Side-chain size and fit in a nanobody against CbpM

A tryptophan in a loop, just beyond a short helical stretch, was the most distinctive residue of the site examined on the chaperone modulatory protein CbpM from Gammaproteobacteria. Variants of a nanobody (VHH) were ranked against this target, each round comparing one mutation with the working design, the best variant up to that point. All structures and outcomes here were predicted, and none came from a binding measurement.

Target sequence: MNESILSVSIEELCKSDDIDQTMVIEVVEFGIARPVEGNTIQDWKFDTSTVHWLKKAIRLNRQLEIDWVGVAMVIELLKQREALEYENHALQRQLARFLET

Starting nanobody: ELQLVESGGGLVQAGGSLTVSCAASGRLSGIRIMGWSRQAPGKERELVAGILRSGIIQYADSVKGRFTISRDNAKNTLYLQMNSLKPEDTAMYYCAAGRSIIDVLKNPNNFDYWGQGTQVTVSG

Folding the sequences together gives this model.
Amino acid sequence: MNESILSVSIEELCKSDDIDQTMVIEVVEFGIARPVEGNTIQDWKFDTSTVHWLKKAIRLNRQLEIDWVGVAMVIELLKQREALEYENHALQRQLARFLET
Amino acid sequence: ELQLVESGGGLVQAGGSLTVSCAASGRLSGIRIMGWSRQAPGKERELVAGILRSGIIQYADSVKGRFTISRDNAKNTLYLQMNSLKPEDTAMYYCAAGRSIIDVLKNPNNFDYWGQGTQVTVSG
């Protein structure tokens, strides 16, 4: 199968471990995650990177009891931090190559 | 205290079009889904179309491609544009609003607020 990014249906997500369909709908409704396809809620599919963030958002809501507005803020900040960390590592590798030459 | 008032129903020939409207007044805080349900004589209520606060839309399979739900936030008005109408679309059409998306999607009787309905009759 040639799928560079596997997608997971909302039905499959809700069959795995403690994920309630209501939580998935909340995550999408608050803009924390976006399905890659699906015209109706039952047809939603999510790519693997989106599933990562969706699961993290659900953990924050359940385990830390942060409301969905707060979860959306935290997830956005975590995404920004990861992007900056990636850029930092890339710049450090570039600098290291320069200093070695 | 949320009030929903439908209008625009009537008699239309098969293959025709009709738009029904729902004016919402009062407090909308806590409302997560609004939509249209219909009930024909002797049948159960069915969800025709729903729209979430975010703008996500759900249609019944029986109306997909023929009906369009839309919302005018400035007027607090919900619309249902019905095209290619069939005699089996004849029903009382209710505007409704709910606090639980999932409960409504499981059973349209779980809407929390209801209008009085507008009759749509498709002849011929």

Residues are numbered sequentially along each chain, without an antibody numbering scheme. The starting nanobody could not be placed on the target with confidence.

The first round, I101L in CDR3, ranked lower. Leucine only moved the branch point of the side chain, and with neither version reliably docked, no contact could explain the loss.

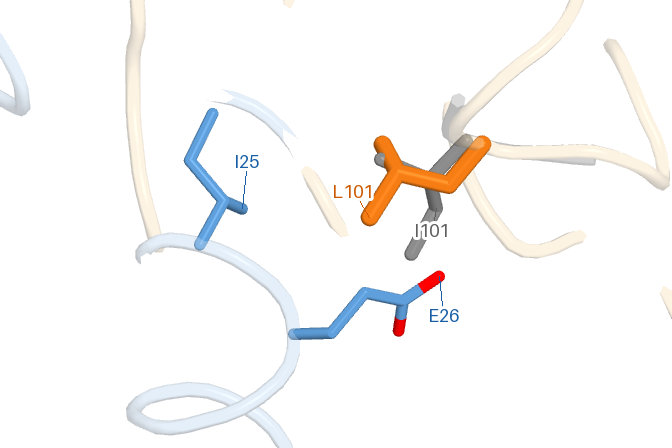
I101L near target Ile25 and Glu26, with the old binder laid onto the new pose, the old side chain gray, the new one orange and target residues blue. Only one of the repeated predictions is pictured each time, with dashes for its possible hydrogen bonds; a bond that most other predictions lack is treated as absent in the text.

I56R in CDR2 also ranked lower. A long, charged side chain replaced a hydrophobic one, and the placement of the nanobody stayed uncertain.

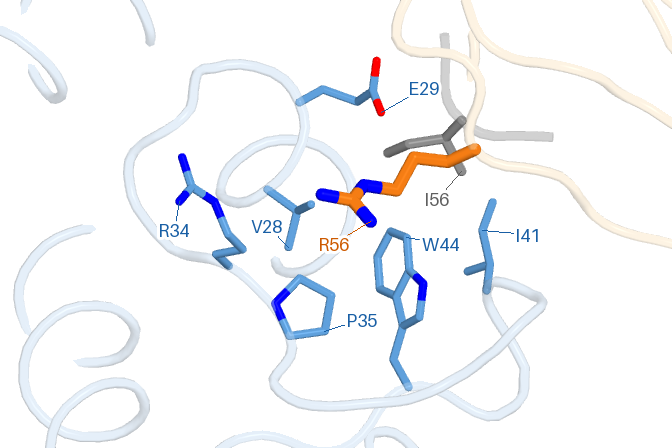
I56R with target Val28, Glu29, Arg34, Ile41 and Trp44.

In CDR1, R32Q lowered the ranking. It removed a positive charge, which may have mattered against an acidic target, although there was no dependable pose to confirm this.

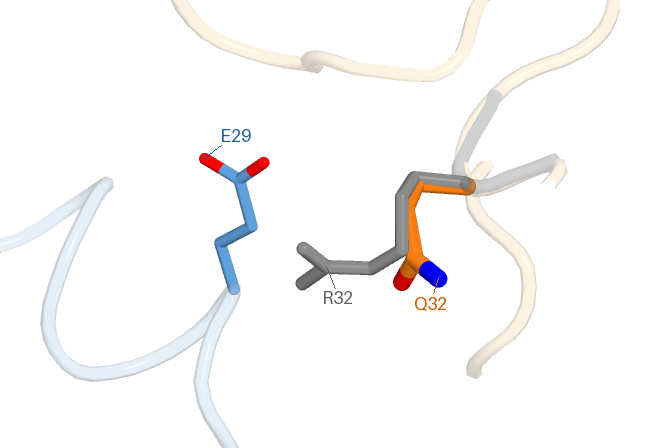
R32Q near target Glu29, with the old binder laid onto the new pose.

S54N in CDR2 ranked below the starting nanobody, which remained the working design. A small hydroxyl gave way to a larger amide, but the complex was too uncertain to show why that hurt.

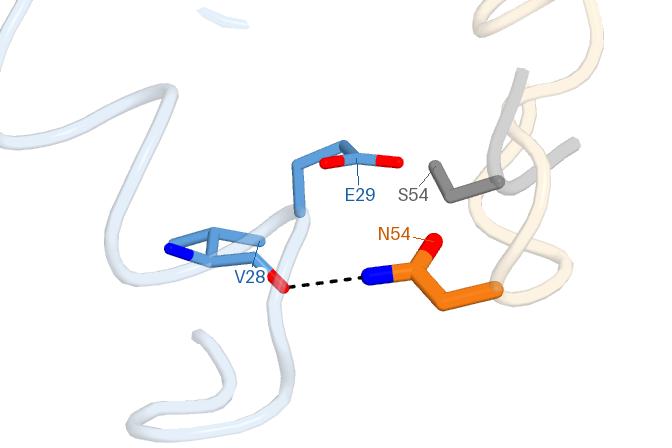
S54N with target Val28 and Glu29.

I102Q in CDR3 ranked higher and became the working design. The nanobody now took up a credible pose, with its Gln102 resting against Thr22 on a target helix. The branched, hydrophobic isoleucine had perhaps fitted poorly beside this polar residue.

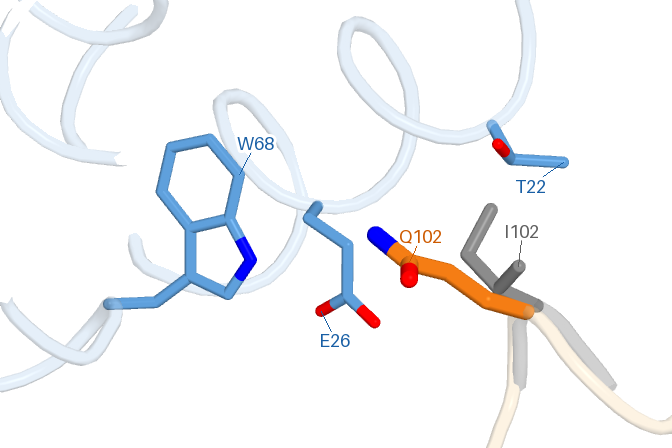
I102Q near target Thr22, Glu26 and Trp68, with the old binder laid onto the new pose.

At the same position, Q102Y ranked lower. Where glutamine had met target Thr22, tyrosine left the nanobody without a reliable placement, suggesting that there was little room for a rigid ring. Gln102 stayed.

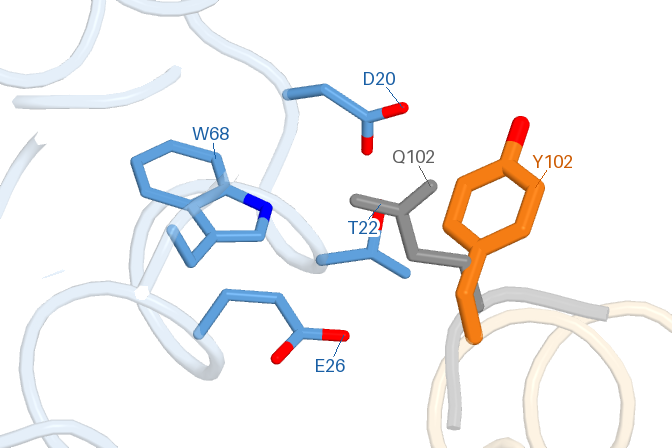
Q102Y with target Asp20, Thr22, Glu26 and Trp68.

I56A raised the ranking and was carried forward. The binder's Ile56 had lain against target Val28, Glu29, Ile41 and Trp44, whereas alanine reached only the hydrophobic pair Ile41 and Trp44. Its neighbours gained contacts, however: binder Leu52 met target Ile41, and binder Gln58 formed a hydrogen bond to target Gln21 while leaning on Gln42. A methyl group probably let CDR2 settle closer as a whole, a reading consistent with the poor result for the long arginine.

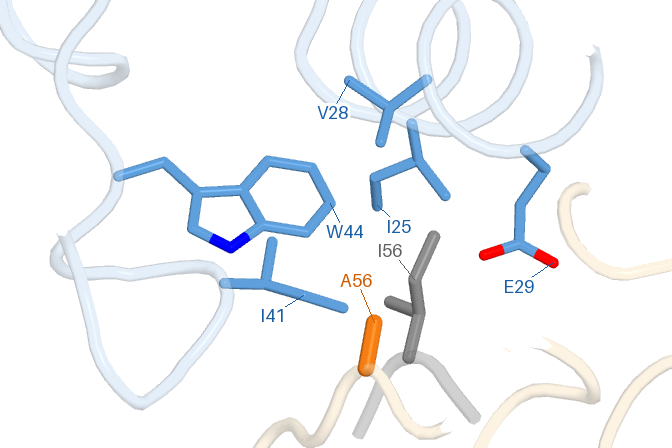
I56A with target Val28, Glu29, Ile41 and Trp44.

Y59K in CDR2 left the ranking about level and was not kept. Like tyrosine, lysine lay against target Thr40 and held a backbone hydrogen bond to Gln42, so the ring appeared dispensable. Elsewhere, binder Ser54 gained a backbone hydrogen bond to target Glu29, while binder Arg32 lost touch with target Phe30 and binder Gln58 lost its bond to Gln21. These shifts may have offset one another.

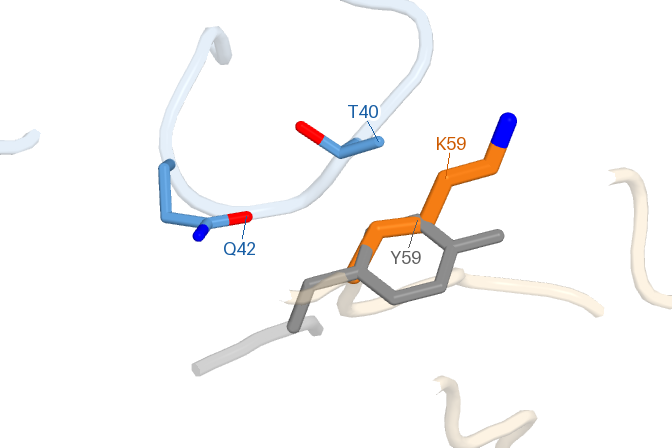
Y59K with target Thr40 and Gln42.

With S54R the ranking hardly moved, and serine was retained. Binder Ser54 had formed a hydrogen bond to target Glu29, and arginine instead lay along that residue and bonded to its backbone. It also brought a positive charge close to target Arg34, and binder Leu52 parted from target Ile41. Those costs plausibly cancelled any benefit.

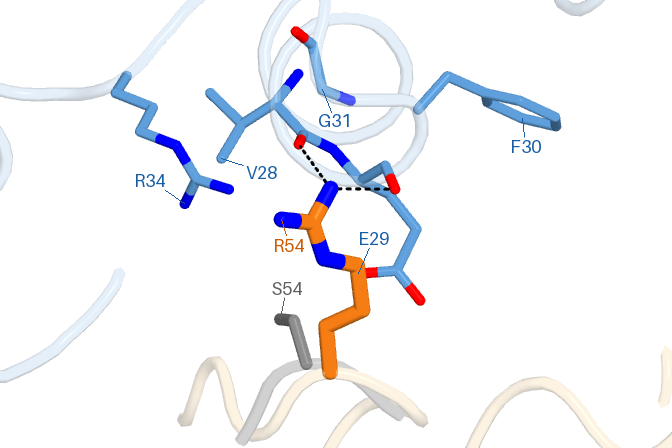
S54R with target Glu29, Phe30 and Arg34.

I57W in CDR2 ranked lower. Binder Ile57 had been joined to target Ile41 by a hydrogen bond between the two backbones, but tryptophan only grazed that residue. The bonds from binder Gln58 to target Gln21 and from binder Tyr59 to target Gln42 disappeared too. Main-chain bonds demand close alignment, and the bulky indole probably displaced this whole stretch.

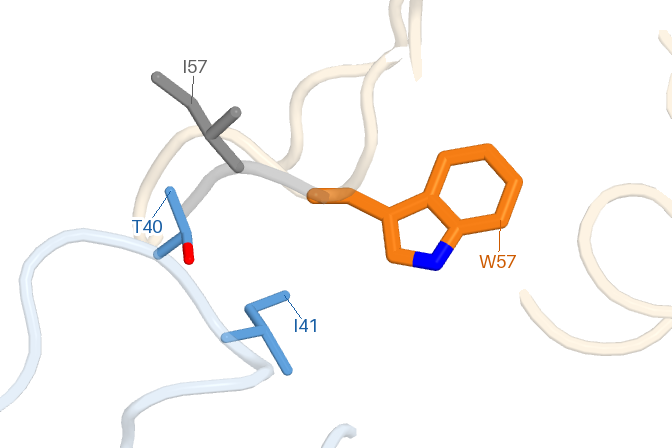
I57W with target Thr40 and Ile41.

Next along CDR2, Q58I ranked higher and entered the working design. Isoleucine gave up the hydrogen bond to target Gln21 and kept the contact with target Gln42. An exposed hydrogen bond often contributes little because water competes for both partners, and a less flexible, nonpolar side chain may have covered this surface better. No new contact accounted for the gain.

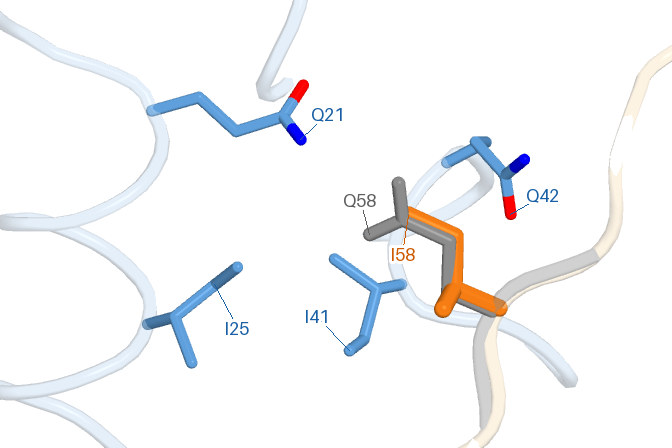
Q58I with target Gln21, Ile25, Ile41 and Gln42.

S54Y ranked far lower. Tyrosine pressed against target Glu29 but lacked the hydrogen bond that serine had made to it. Size alone was an unlikely cause, since arginine had been tolerated and the smaller asparagine had not, albeit in earlier backgrounds. The position seemed to need a side chain able to place a hydrogen bond on Glu29, as both serine and the flexible arginine did.

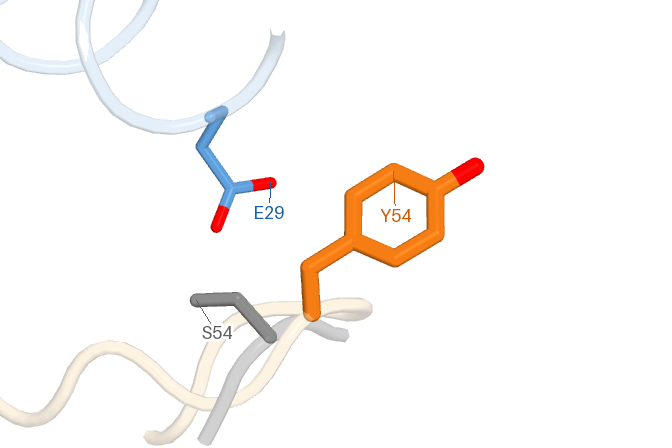
S54Y with target Glu29.

L52F in CDR2 ranked about the same as the working design and was set aside. Phenylalanine preserved leucine's contacts with target Glu29 and Ile41 and extended to Ile25. This patch apparently accepted a larger hydrophobic group without rewarding it, even with an added backbone hydrogen bond between binder Ser54 and target Glu29.

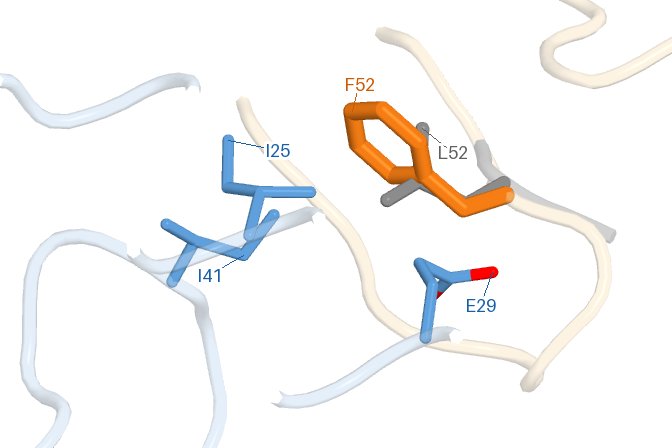
L52F with target Ile25, Glu29 and Ile41.

The adjacent mutation R53H made no appreciable difference to the ranking, and arginine stayed. Both side chains merely brushed target Glu29. Although arginine carried the opposite charge, it formed no salt bridge there, so there was presumably little to lose.

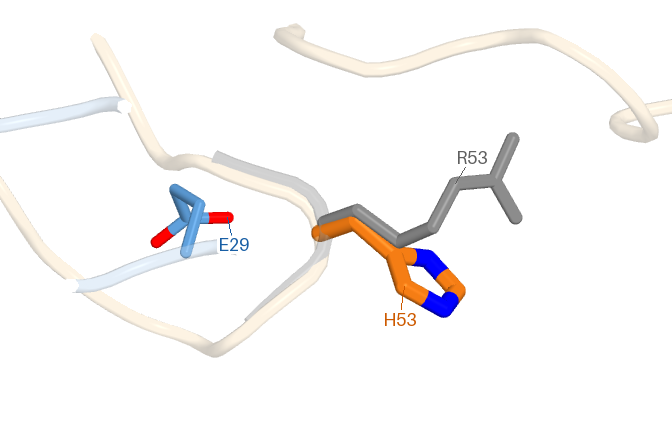
R53H with target Glu29.

I57N ranked on a par with the working design and was not adopted. The main-chain hydrogen bond to target Ile41 survived the exchange of a hydrophobic side chain for a polar one of similar size. Taken with the tryptophan result, this suggested that backbone alignment mattered more than polarity at binder position 57.

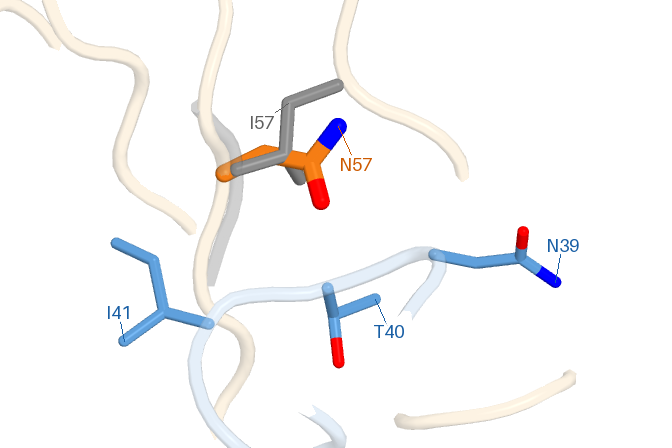
I57N with target Asn39, Thr40 and Ile41.

Back in CDR3, I101W ranked lower. Binder Ile101 had made a compact hydrophobic contact with target Ile25, while tryptophan spread over Thr22, Ile25 and Glu26. Covering polar groups with a large ring may have cost more than the extra surface returned. Since leucine had also ranked lower, the particular shape of isoleucine may have counted as well.

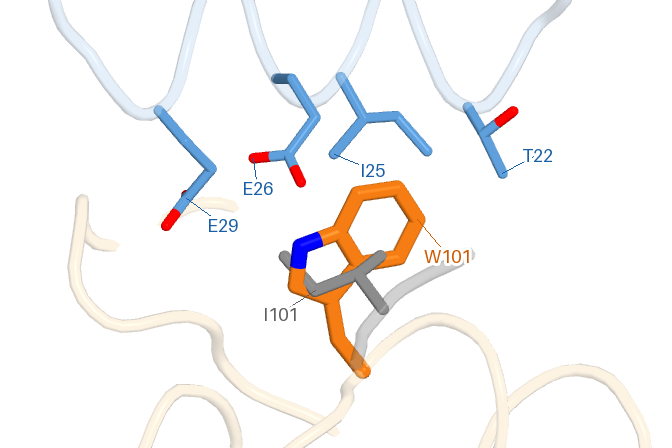
I101W with target Thr22, Ile25, Glu26 and Glu29.

L52D sent the ranking far lower. Leucine had sat against target Glu29 and Ile41, but with aspartate the nanobody no longer docked convincingly. A carboxylate there would have faced a like charge on one side and a nonpolar surface on the other, a likely reason why it fared so much worse than phenylalanine.

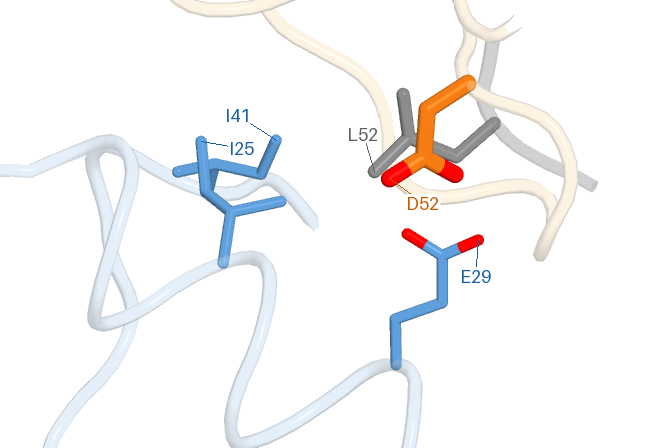
L52D with target Ile25, Glu29 and Ile41.

Q102G ranked higher and was kept. Glutamine had rested on target Thr22, which glycine scarcely reached, so added contact was not the explanation. Removing the side chain may have relieved crowding or allowed CDR3 a more favourable backbone shape. Either would fit the series at this position, in which flexible glutamine outranked branched isoleucine and bulky tyrosine, and glycine outranked glutamine.

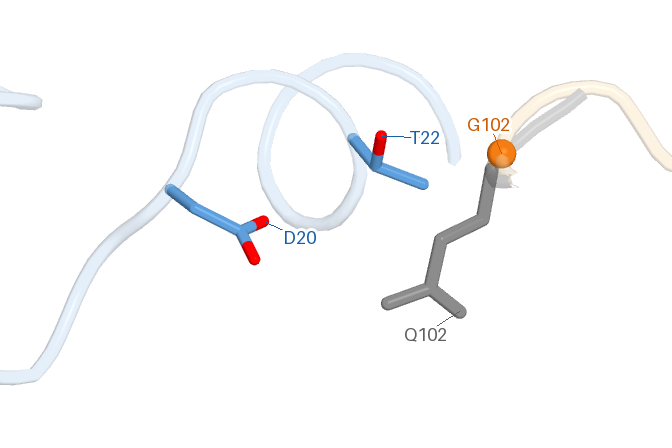
Q102G with target Asp20 and Thr22.

The best design overall carried I56A+Q58I+I102G relative to the starting nanobody. It ranked far higher than the start, and its interface was predicted with moderate confidence.

Final nanobody: ELQLVESGGGLVQAGGSLTVSCAASGRLSGIRIMGWSRQAPGKERELVAGILRSGAIIYADSVKGRFTISRDNAKNTLYLQMNSLKPEDTAMYYCAAGRSIGDVLKNPNNFDYWGQGTQVTVSG

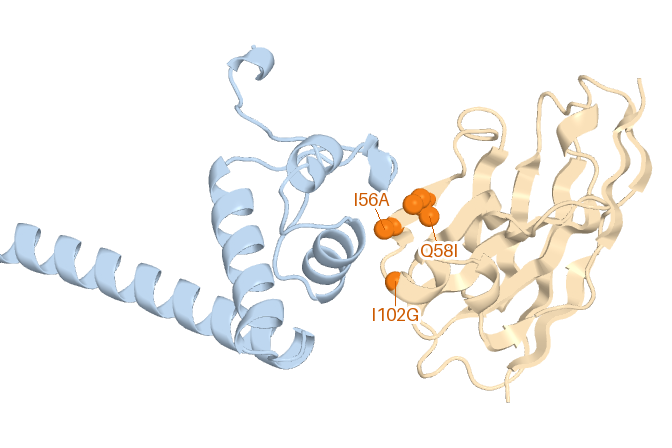
The whole final complex, with the target pale blue, the binder pale orange and the side chains that differ from the start shown as orange spheres.

The predictions favoured a binder whose CDR2 lay closely along the target from Thr40 to Trp44. Backbone hydrogen bonds joined binder positions 57 and 59 to target Ile41 and Gln42, and both positions accepted another side chain when those bonds survived. Around them, the preferred binder residues were a small alanine at 56 against target Ile41 and Trp44, isoleucine at 58 against Gln42, leucine or phenylalanine at 52 against Glu29 and Ile41, and a well-placed hydrogen-bond donor such as serine at 54 for Glu29. In CDR3, the models preferred isoleucine at 101 against target Ile25, with glycine beside it at 102. Salt bridges from binder Arg32 to target Glu26 and from framework Lys64 to target Asp43 completed the modelled interface, although Lys64 was never varied.

The predictions disfavoured a negative charge at binder position 52, tyrosine or asparagine at 54, loss of the arginine at 32, leucine at 101, and bulky side chains at 56, 57, 101 and 102. Touching more of the target did not by itself raise the ranking, and at positions 56 and 102 the smallest residue tried was the one that ranked highest.